Designing a minibinder for HapK, substitution by substitution

Target, the REDY-like protein HapK from Hyphomicrobiales: MHKMYVMYNLKPGVTMEQYRLWSKEIDQRITPGQPGMIRFEIYEMLGSETGGEPFLQIVEDIEVEDFDAWMETTRQQGMAYVESTLPSLIDESSRKIMYGKRIVADLPHGSRPPVPSLGFK

Starting minibinder: NEEEEEEFEEEIKDFIRSSAKFLLILLRASGTEEAKEKIIEFLKMGLGYAFDLAKDRGNDEMMELIASLLSEVDDNADNLEELLERIIEEN

Co-folded model of the target and the binder:
Amino acid sequence: MHKMYVMYNLKPGVTMEQYRLWSKEIDQRITPGQPGMIRFEIYEMLGSETGGEPFLQIVEDIEVEDFDAWMETTRQQGMAYVESTLPSLIDESSRKIMYGKRIVADLPHGSRPPVPSLGFK
Amino acid sequence: NEEEEEEFEEEIKDFIRSSAKFLLILLRASGTEEAKEKIIEFLKMGLGYAFDLAKDRGNDEMMELIASLLSEVDDNADNLEELLERIIEEN
Repeated sequence: MHKMYVMYNLKPGVTMEQYRLWSKEIDQRITPGQPGMIRFEIYEMLGSETGGEPFLQIVEDIEVEDFDAWMETTRQQGMAYVESTLPSLIDESSRKIMYGKRIVADLPHGSRPPVPSLGFK
Repeated sequence: NEEEEEEFEEEIKDFIRSSAKFLLILLRASGTEEAKEKIIEFLKMGLGYAFDLAKDRGNDEMMELIASLLSEVDDNADNLEELLERIIEEN
């Protein structure tokens, strides 16, 4: 099982509203159902620690059974519509893909700690 | 069951309408002949994906609907904006 991040900026002249439509109605309807996909979440990045713009506007937060197999799946017919339309929306020179493995701690609460309570005191 | 199949059919129709809505936005942003040719290719790919879903489900009615739309794409290449608008408005 591999963790992936796919990150990019939108093409000049493409609005976030246009990207959201494509993401919700085409990408997220097709990609999560493809062989080897475990988790597919898309984030619109809002800013940076210093209060400026984010380094990249979109982060795809992905888990797959295997990175090399997934990259092959993206070249198959089941992904053709997504992969052919994506270049109409994004600055391809900004696109970055990396993958890795989760570093797991042996914790009393399992592999994911509880979400802290947001108190209104 | 019949409720699950009706839900599947509505999901496919929504996908087709949403695809047409996205492609119409692309067409209006750039109406060049090169852009029109690409948008026709994209539309055929989206309809092809929807057809494969219907085929895998054995849903003959949806297969026939999608095949009819694919035929209309070829017949209406010169009126692409009107075709996309009609797809968006159909239920």

All structures and binding outcomes here are computed, and none has been measured.

1. What happens with F15Q+K21W, both in the binder's first helix? Result: the candidate ranks far worse than the starting design, which remains the incumbent. Binder Phe15 lies against target Arg29, Ile30 and Tyr81, and binder Lys21 against target Leu21. The candidate cannot be placed reliably. Polar glutamine may suit that largely hydrophobic patch poorly, though the bulky tryptophan could also be responsible.

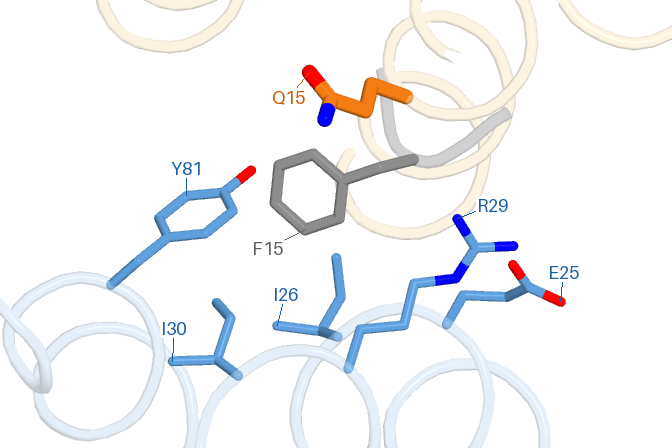
F15Q near target Arg29, Ile30 and Tyr81, with the old side chain gray, the new one orange and target residues blue. These views use one predicted model apiece and draw its polar contacts as dashes; some don't hold up in repeat predictions, and the text doesn't count them.

2. How does F15M+L23E, in the same helix, fare? Result: it is predicted to bind far worse. No dependable binding arrangement emerges. Methionine is hydrophobic but lacks the flat ring of binder Phe15, while glutamate puts a charge where binder Leu23 grazes target Tyr81. Either could matter.

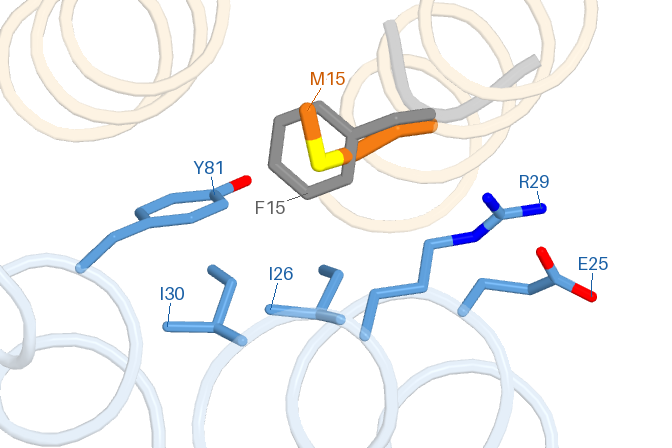
F15M near target Arg29, Ile30 and Tyr81.

3. What does F42W+M45A do in the second helix? Result: it ranks worse. Binder Trp42 keeps phenylalanine's contacts with target Ser84 and Thr85, reaches Ser88 and hydrogen-bonds to the Ser84 backbone. Binder Ala45 keeps target Tyr81 but loses methionine's contact with Ser84, and binder Leu26 leaves target Ser88. The larger ring may crowd this spot, or alanine may leave a gap.

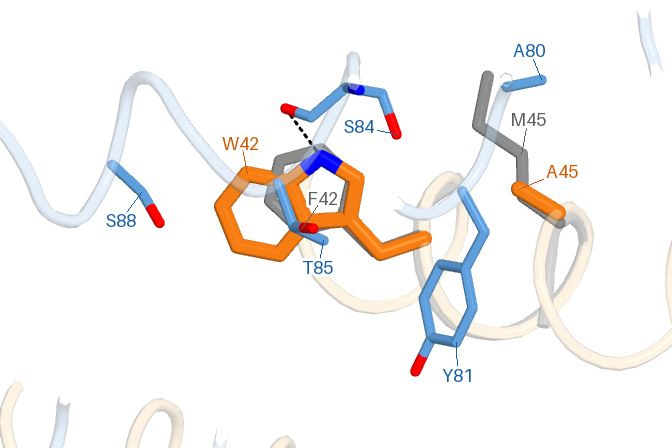
F42W+M45A near target Tyr81, Ser84, Thr85 and Ser88.

4. What follows from F15Y+F22E in the first helix? Result: the candidate is far less likely to bind, by the model. Its position on the target is uncertain. Binder Phe22 normally nestles among target Trp22, Ile26, Thr85 and Leu89, where burying a charge would probably be costly. The hydroxyl added at binder position 15 may contribute too.

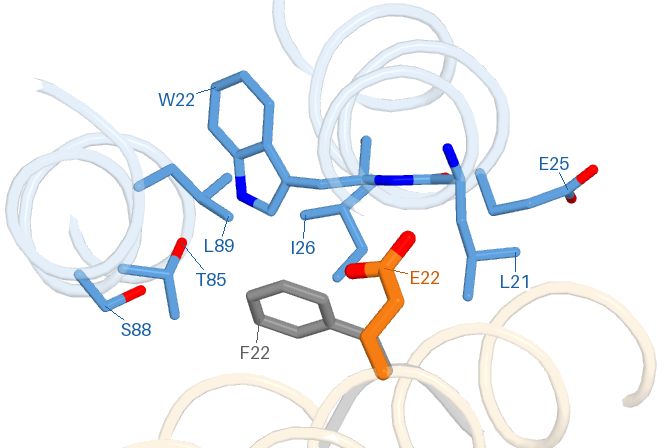
F22E, laid onto the earlier design's pose, near target Trp22, Ile26, Thr85 and Leu89.

5. How does L23H+F42N, one substitution in each helix, compare? Result: it is predicted to bind better and becomes the incumbent. Binder His23 hydrogen-bonds to target Tyr81, which leucine only grazed. Binder Asn42 stays against target Ser84 and Thr85 and adds a hydrogen bond to Ser84. Binder Asp14 gains a salt bridge with target Arg29, although it also nears the like-charged Glu25, and binder Leu26 loses its hold on target Ser88. Polar side chains plausibly suit these hydroxyl-bearing target residues, but neither substitution can be credited alone.

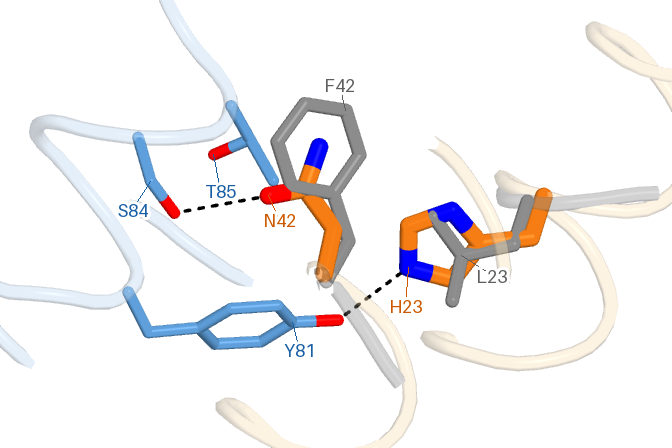
L23H+F42N near target Tyr81, Ser84 and Thr85.

6. What about I12V+L53F, in the first and second helices? Result: it ranks worse. Neither binder position touches the target consistently, before or after, and binder Leu26 regains target Ser88. The contacts do not explain the decline.

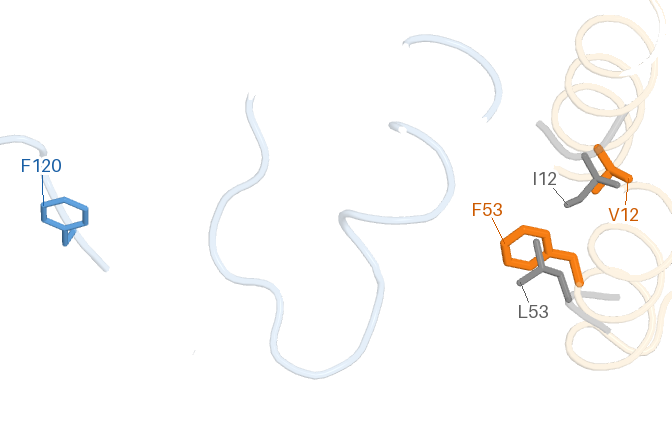
I12V+L53F, shown with target Phe120.

7. What is the effect of S18T+H23M in the first helix? Result: the pair is predicted to diminish binding. Binder Thr18 still touches target Glu25 but loses serine's hydrogen bond to it. Binder Met23 rests against target Tyr81 without histidine's hydrogen bond. The lost polar pairing at 23 or the added bulk at 18 could be the cause.

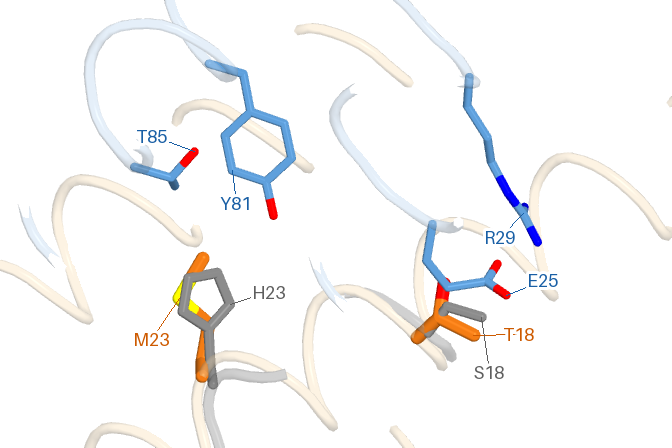
S18T+H23M near target Glu25 and Tyr81.

8. Where does H23N+A29L, also in the first helix, rank? Result: it ranks worse. Binder Asn23 preserves the hydrogen bond to target Tyr81, so that bond alone does not secure the ranking. Binder Leu29 brushes target Gln18, as alanine did, and also Gly13. Binder Lys38 gains hydrogen bonds to target Ser84 while binder Asn42 fits less closely against it, and binder Leu26 regains target Ser88. These mixed shifts give no clear cause.

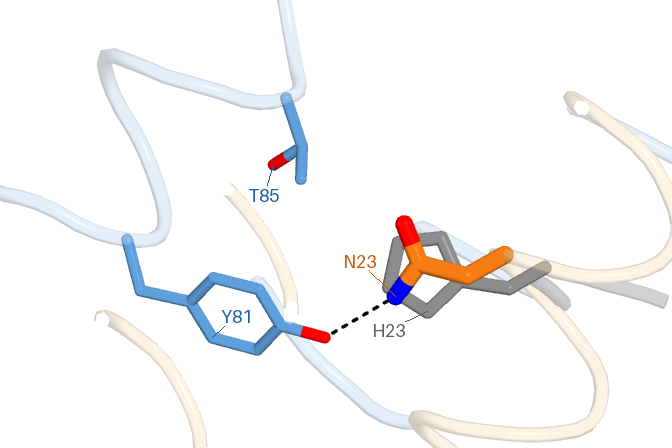
H23N near target Tyr81 and Thr85.

9. What happens when F15G+I25V shrinks two first-helix side chains? Result: it is predicted to bind far worse. Binder Gly15 gives up target Ile30 and Tyr81 and only skims Arg29, while binder Val25 meets target Leu21 instead of Gln18. The salt bridge of binder Asp14 and the contact of binder Lys21 disappear. Binder Tyr49 picks up target Gln34, Gln77 and Gly78, suggesting that the binder shifts, perhaps because the ring is gone.

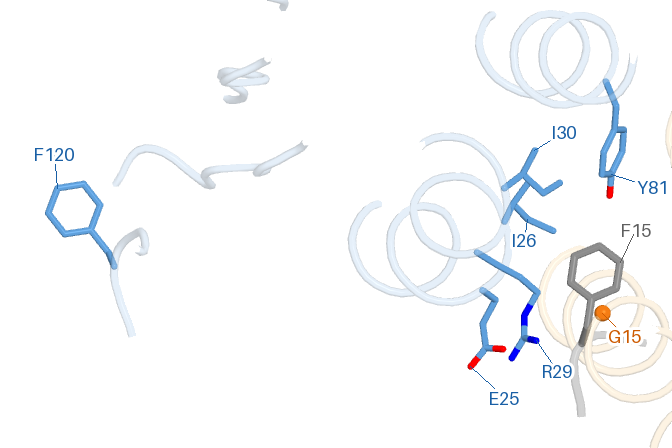
F15G near target Arg29, Ile30 and Tyr81.

10. How does the first helix respond to E11L+S18F? Result: the candidate is less likely to bind, by the model. Binder Leu11 only brushes target Arg29, like the glutamate before it. Binder Phe18 lies against target Leu21 and Glu25 without serine's hydrogen bond, and binder Asp14 loses its salt bridge with target Arg29. A large ring may fit poorly beside these charged residues.

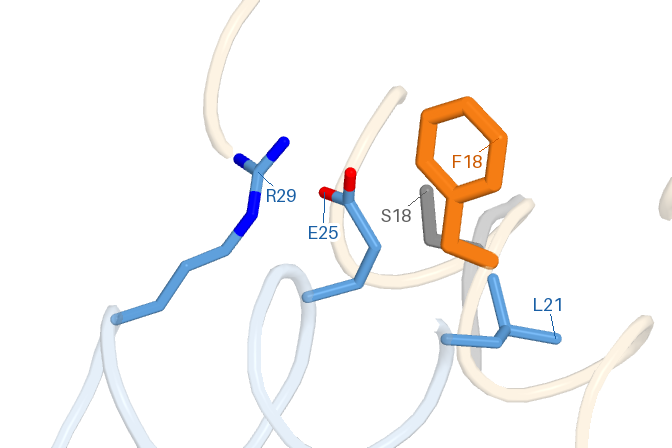
S18F near target Leu21, Glu25 and Arg29.

11. What does F15I+F22M do to the first helix's hydrophobic face? Result: it ranks far worse. The model finds no convincing placement to replace the one with binder Phe15 on target Ile30 and Tyr81 and binder Phe22 beside target Trp22. Both replacements are hydrophobic, so ring shape probably matters in at least one position.

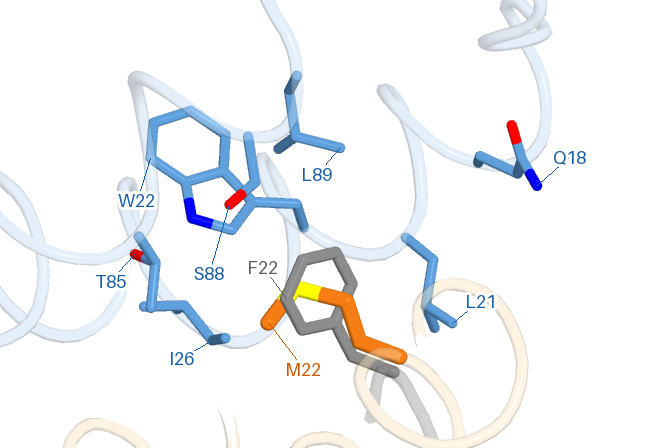
F22M near target Trp22, Ile26 and Leu89.

12. How does E11A+H23Y, in the first helix, turn out? Result: it is predicted to bind far worse. The modelled complex is too uncertain to read. Binder Glu11 had only a faint contact with target Arg29, whereas binder His23 hydrogen-bonded to target Tyr81. Tyrosine may be too long there, though the alanine cannot be ruled out.

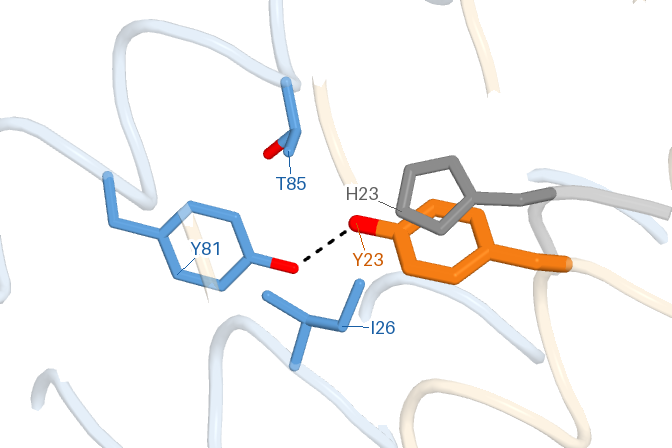
H23Y near target Ile26, Tyr81 and Thr85.

13. What comes of the first-helix neighbors D14E+F15A? Result: the pair is predicted to diminish binding sharply. No reliable pose remains. Glutamate lengthens the binder side chain that paired with target Arg29, and alanine removes the ring that covered target Ile30 and Tyr81. The earlier changes to binder Phe15 make the ring the likelier cause.

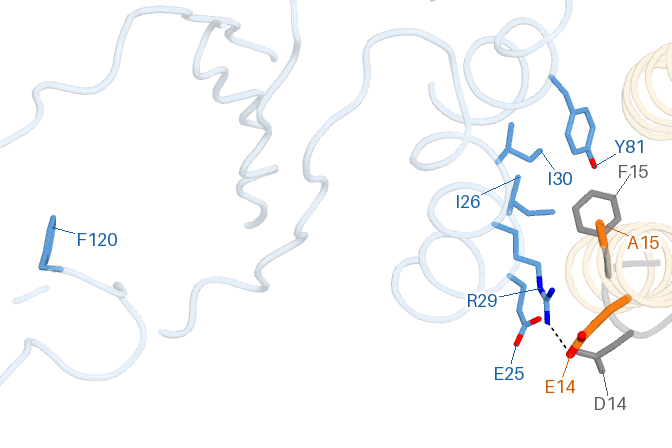
D14E+F15A near target Glu25, Arg29, Ile30 and Tyr81.

14. How does E11D+F22N, in the first helix, compare? Result: it ranks far worse. Binder Asp11 forms a backbone hydrogen bond with target Arg29, and binder Leu26 regains target Ser88. Binder Asn22 keeps target Leu21 and Trp22, bonding to the latter's backbone, but loses Ile26, Thr85 and Leu89. The new bonds apparently cannot make up for a poorly filled hydrophobic pocket.

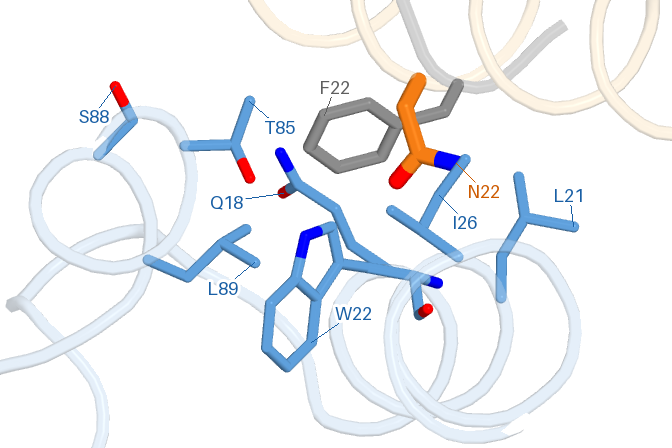
F22N near target Leu21, Trp22, Ile26, Thr85 and Leu89.

15. What happens with N1S+N42W, at the binder's N-terminus and in its second helix? Result: the candidate is far less likely to bind, by the model. Binder position 1 makes no lasting target contact either way. Binder Trp42 keeps asparagine's contacts, adding target Ser88 and a bond to the Ser84 backbone. Yet binder Ser19 loses its hydrogen bond to target Tyr81, binder Lys21 leaves target Leu21, and binder Phe22 leaves target Thr85. Tryptophan may gain local contact by displacing the first helix.

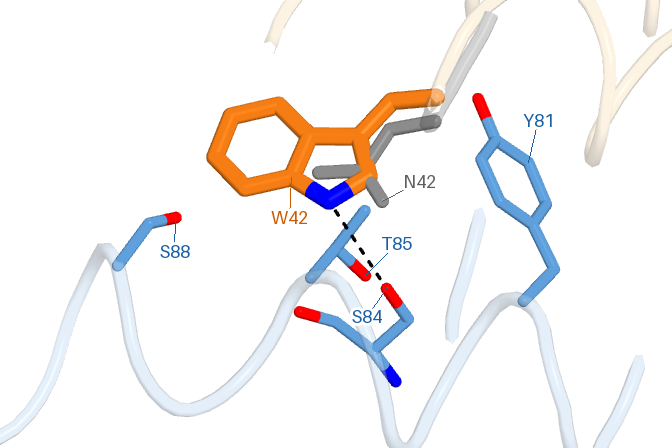
N42W near target Ser84, Thr85 and Ser88.

16. What does S18G+L26M do in the first helix? Result: it is predicted to boost binding and becomes the incumbent. Binder Met26 settles against target Gln18 and Leu89, whereas leucine only skimmed Ser88. Binder Gly18 loses the hydrogen bond to target Glu25, but binder Asp14 no longer sits close to that like charge. Flexible methionine's reach, reduced repulsion or both may account for the gain.

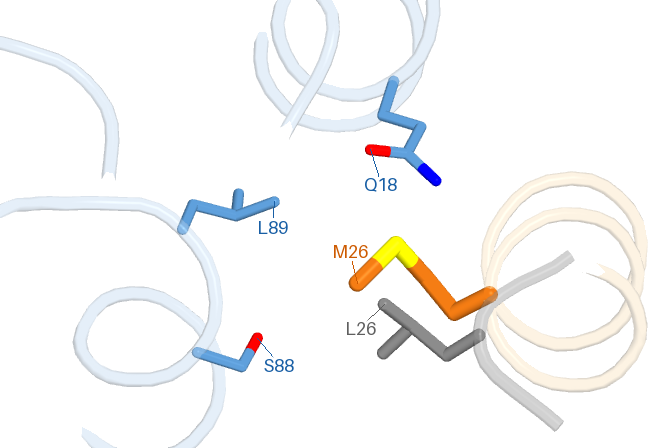
L26M near target Gln18, Ser88 and Leu89.

17. How does F15D+G46W, spanning the first and second helices, fare? Result: it ranks far worse. The binder cannot be positioned with any certainty. Aspartate brings charge to the patch around target Ile30 and Tyr81, and tryptophan adds bulk where binder Gly46 just touched that same tyrosine. Either could disrupt the fit.

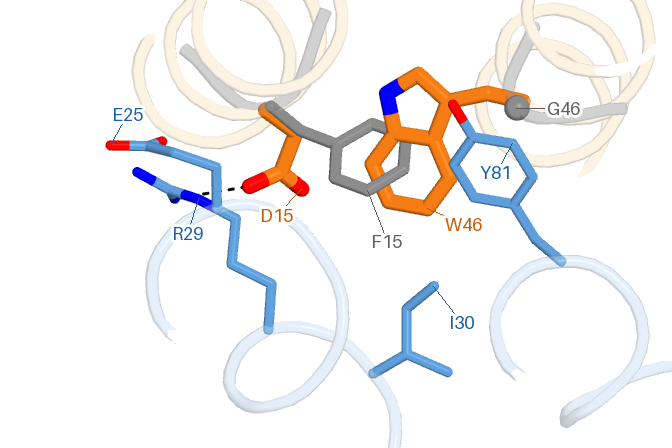
F15D+G46W near target Arg29, Ile30 and Tyr81.

18. What is the effect of E7A+S19A in the first helix? Result: it ranks about the same, and the incumbent stays. Binder position 7 has no stable target contact with either residue. Binder Ala19 loses serine's hydrogen bond to target Tyr81 but still rests against it, and binder His23 now fits closely there too. That bond appears dispensable.

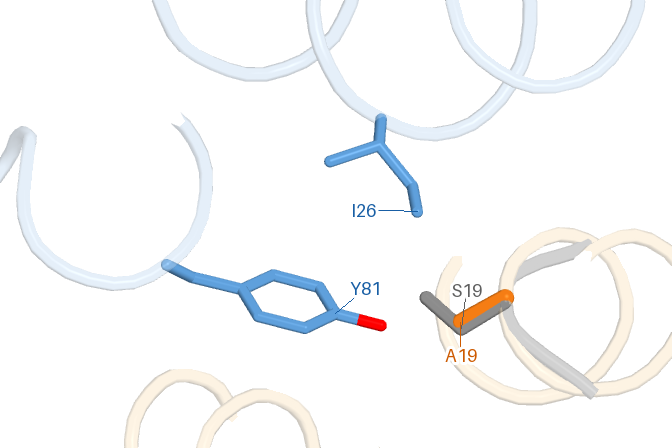
S19A near target Ile26 and Tyr81.

19. What about K21S+K38R, in the first and second helices? Result: predicted binding is essentially unchanged, so the incumbent stays. Binder Ser21 only grazes target Leu21, which lysine lay against, and binder Arg38 loses lysine's faint contact with target Ser84. Both contacts seem peripheral.

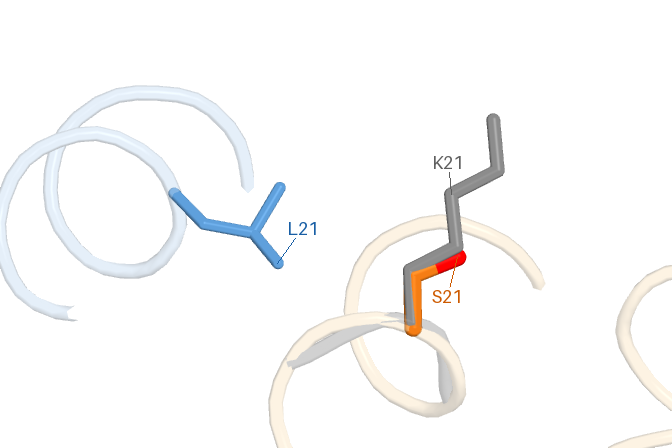
K21S near target Leu21.

The best design overall carries S18G+L23H+L26M+F42N. It ranks far better than the start and has a confidently predicted interface.

Final sequence: NEEEEEEFEEEIKDFIRGSAKFHLIMLRASGTEEAKEKIIENLKMGLGYAFDLAKDRGNDEMMELIASLLSEVDDNADNLEELLERIIEEN

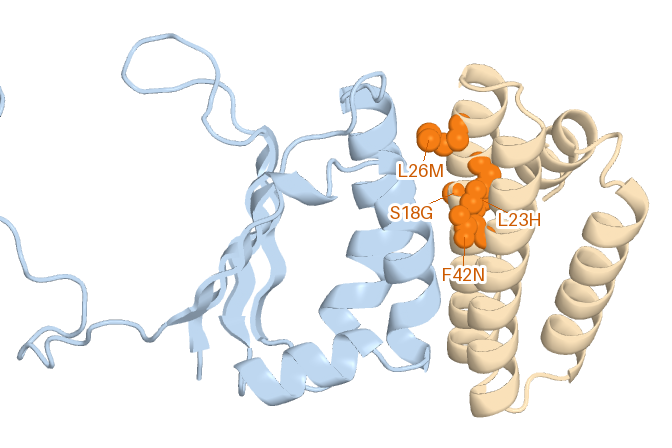
The final complex, with the target pale blue, the binder pale orange and side chains that differ from the start as orange spheres.

The predictions favor two phenylalanines on the binder's first helix: Phe15 against target Arg29, Ile30 and Tyr81, and Phe22 among target Leu21, Trp22, Ile26 and Leu89. Every candidate replacing either ranks far worse, although each carries two substitutions.

Around these anchors, the predictions favor moderately sized polar residues, with binder His23 hydrogen-bonding to target Tyr81 and binder Asn42 to target Ser84. They also favor glycine at binder position 18 together with methionine at 26, which reaches target Gln18 and Leu89. Hydrophobic binder residues complete the interface: Ile25 by target Glu17, Gln18 and Leu21, Met45 by target Ala80, Tyr81 and Ser84, and Tyr49 by target Ile30. Binder position 19 appears to accept serine or alanine, and 21 lysine or serine.

The predictions argue against replacing either anchor ring, using tryptophan at binder position 42, or putting anything larger than serine at 18. An added hydrogen bond seems of little use when it costs the surrounding hydrophobic fit.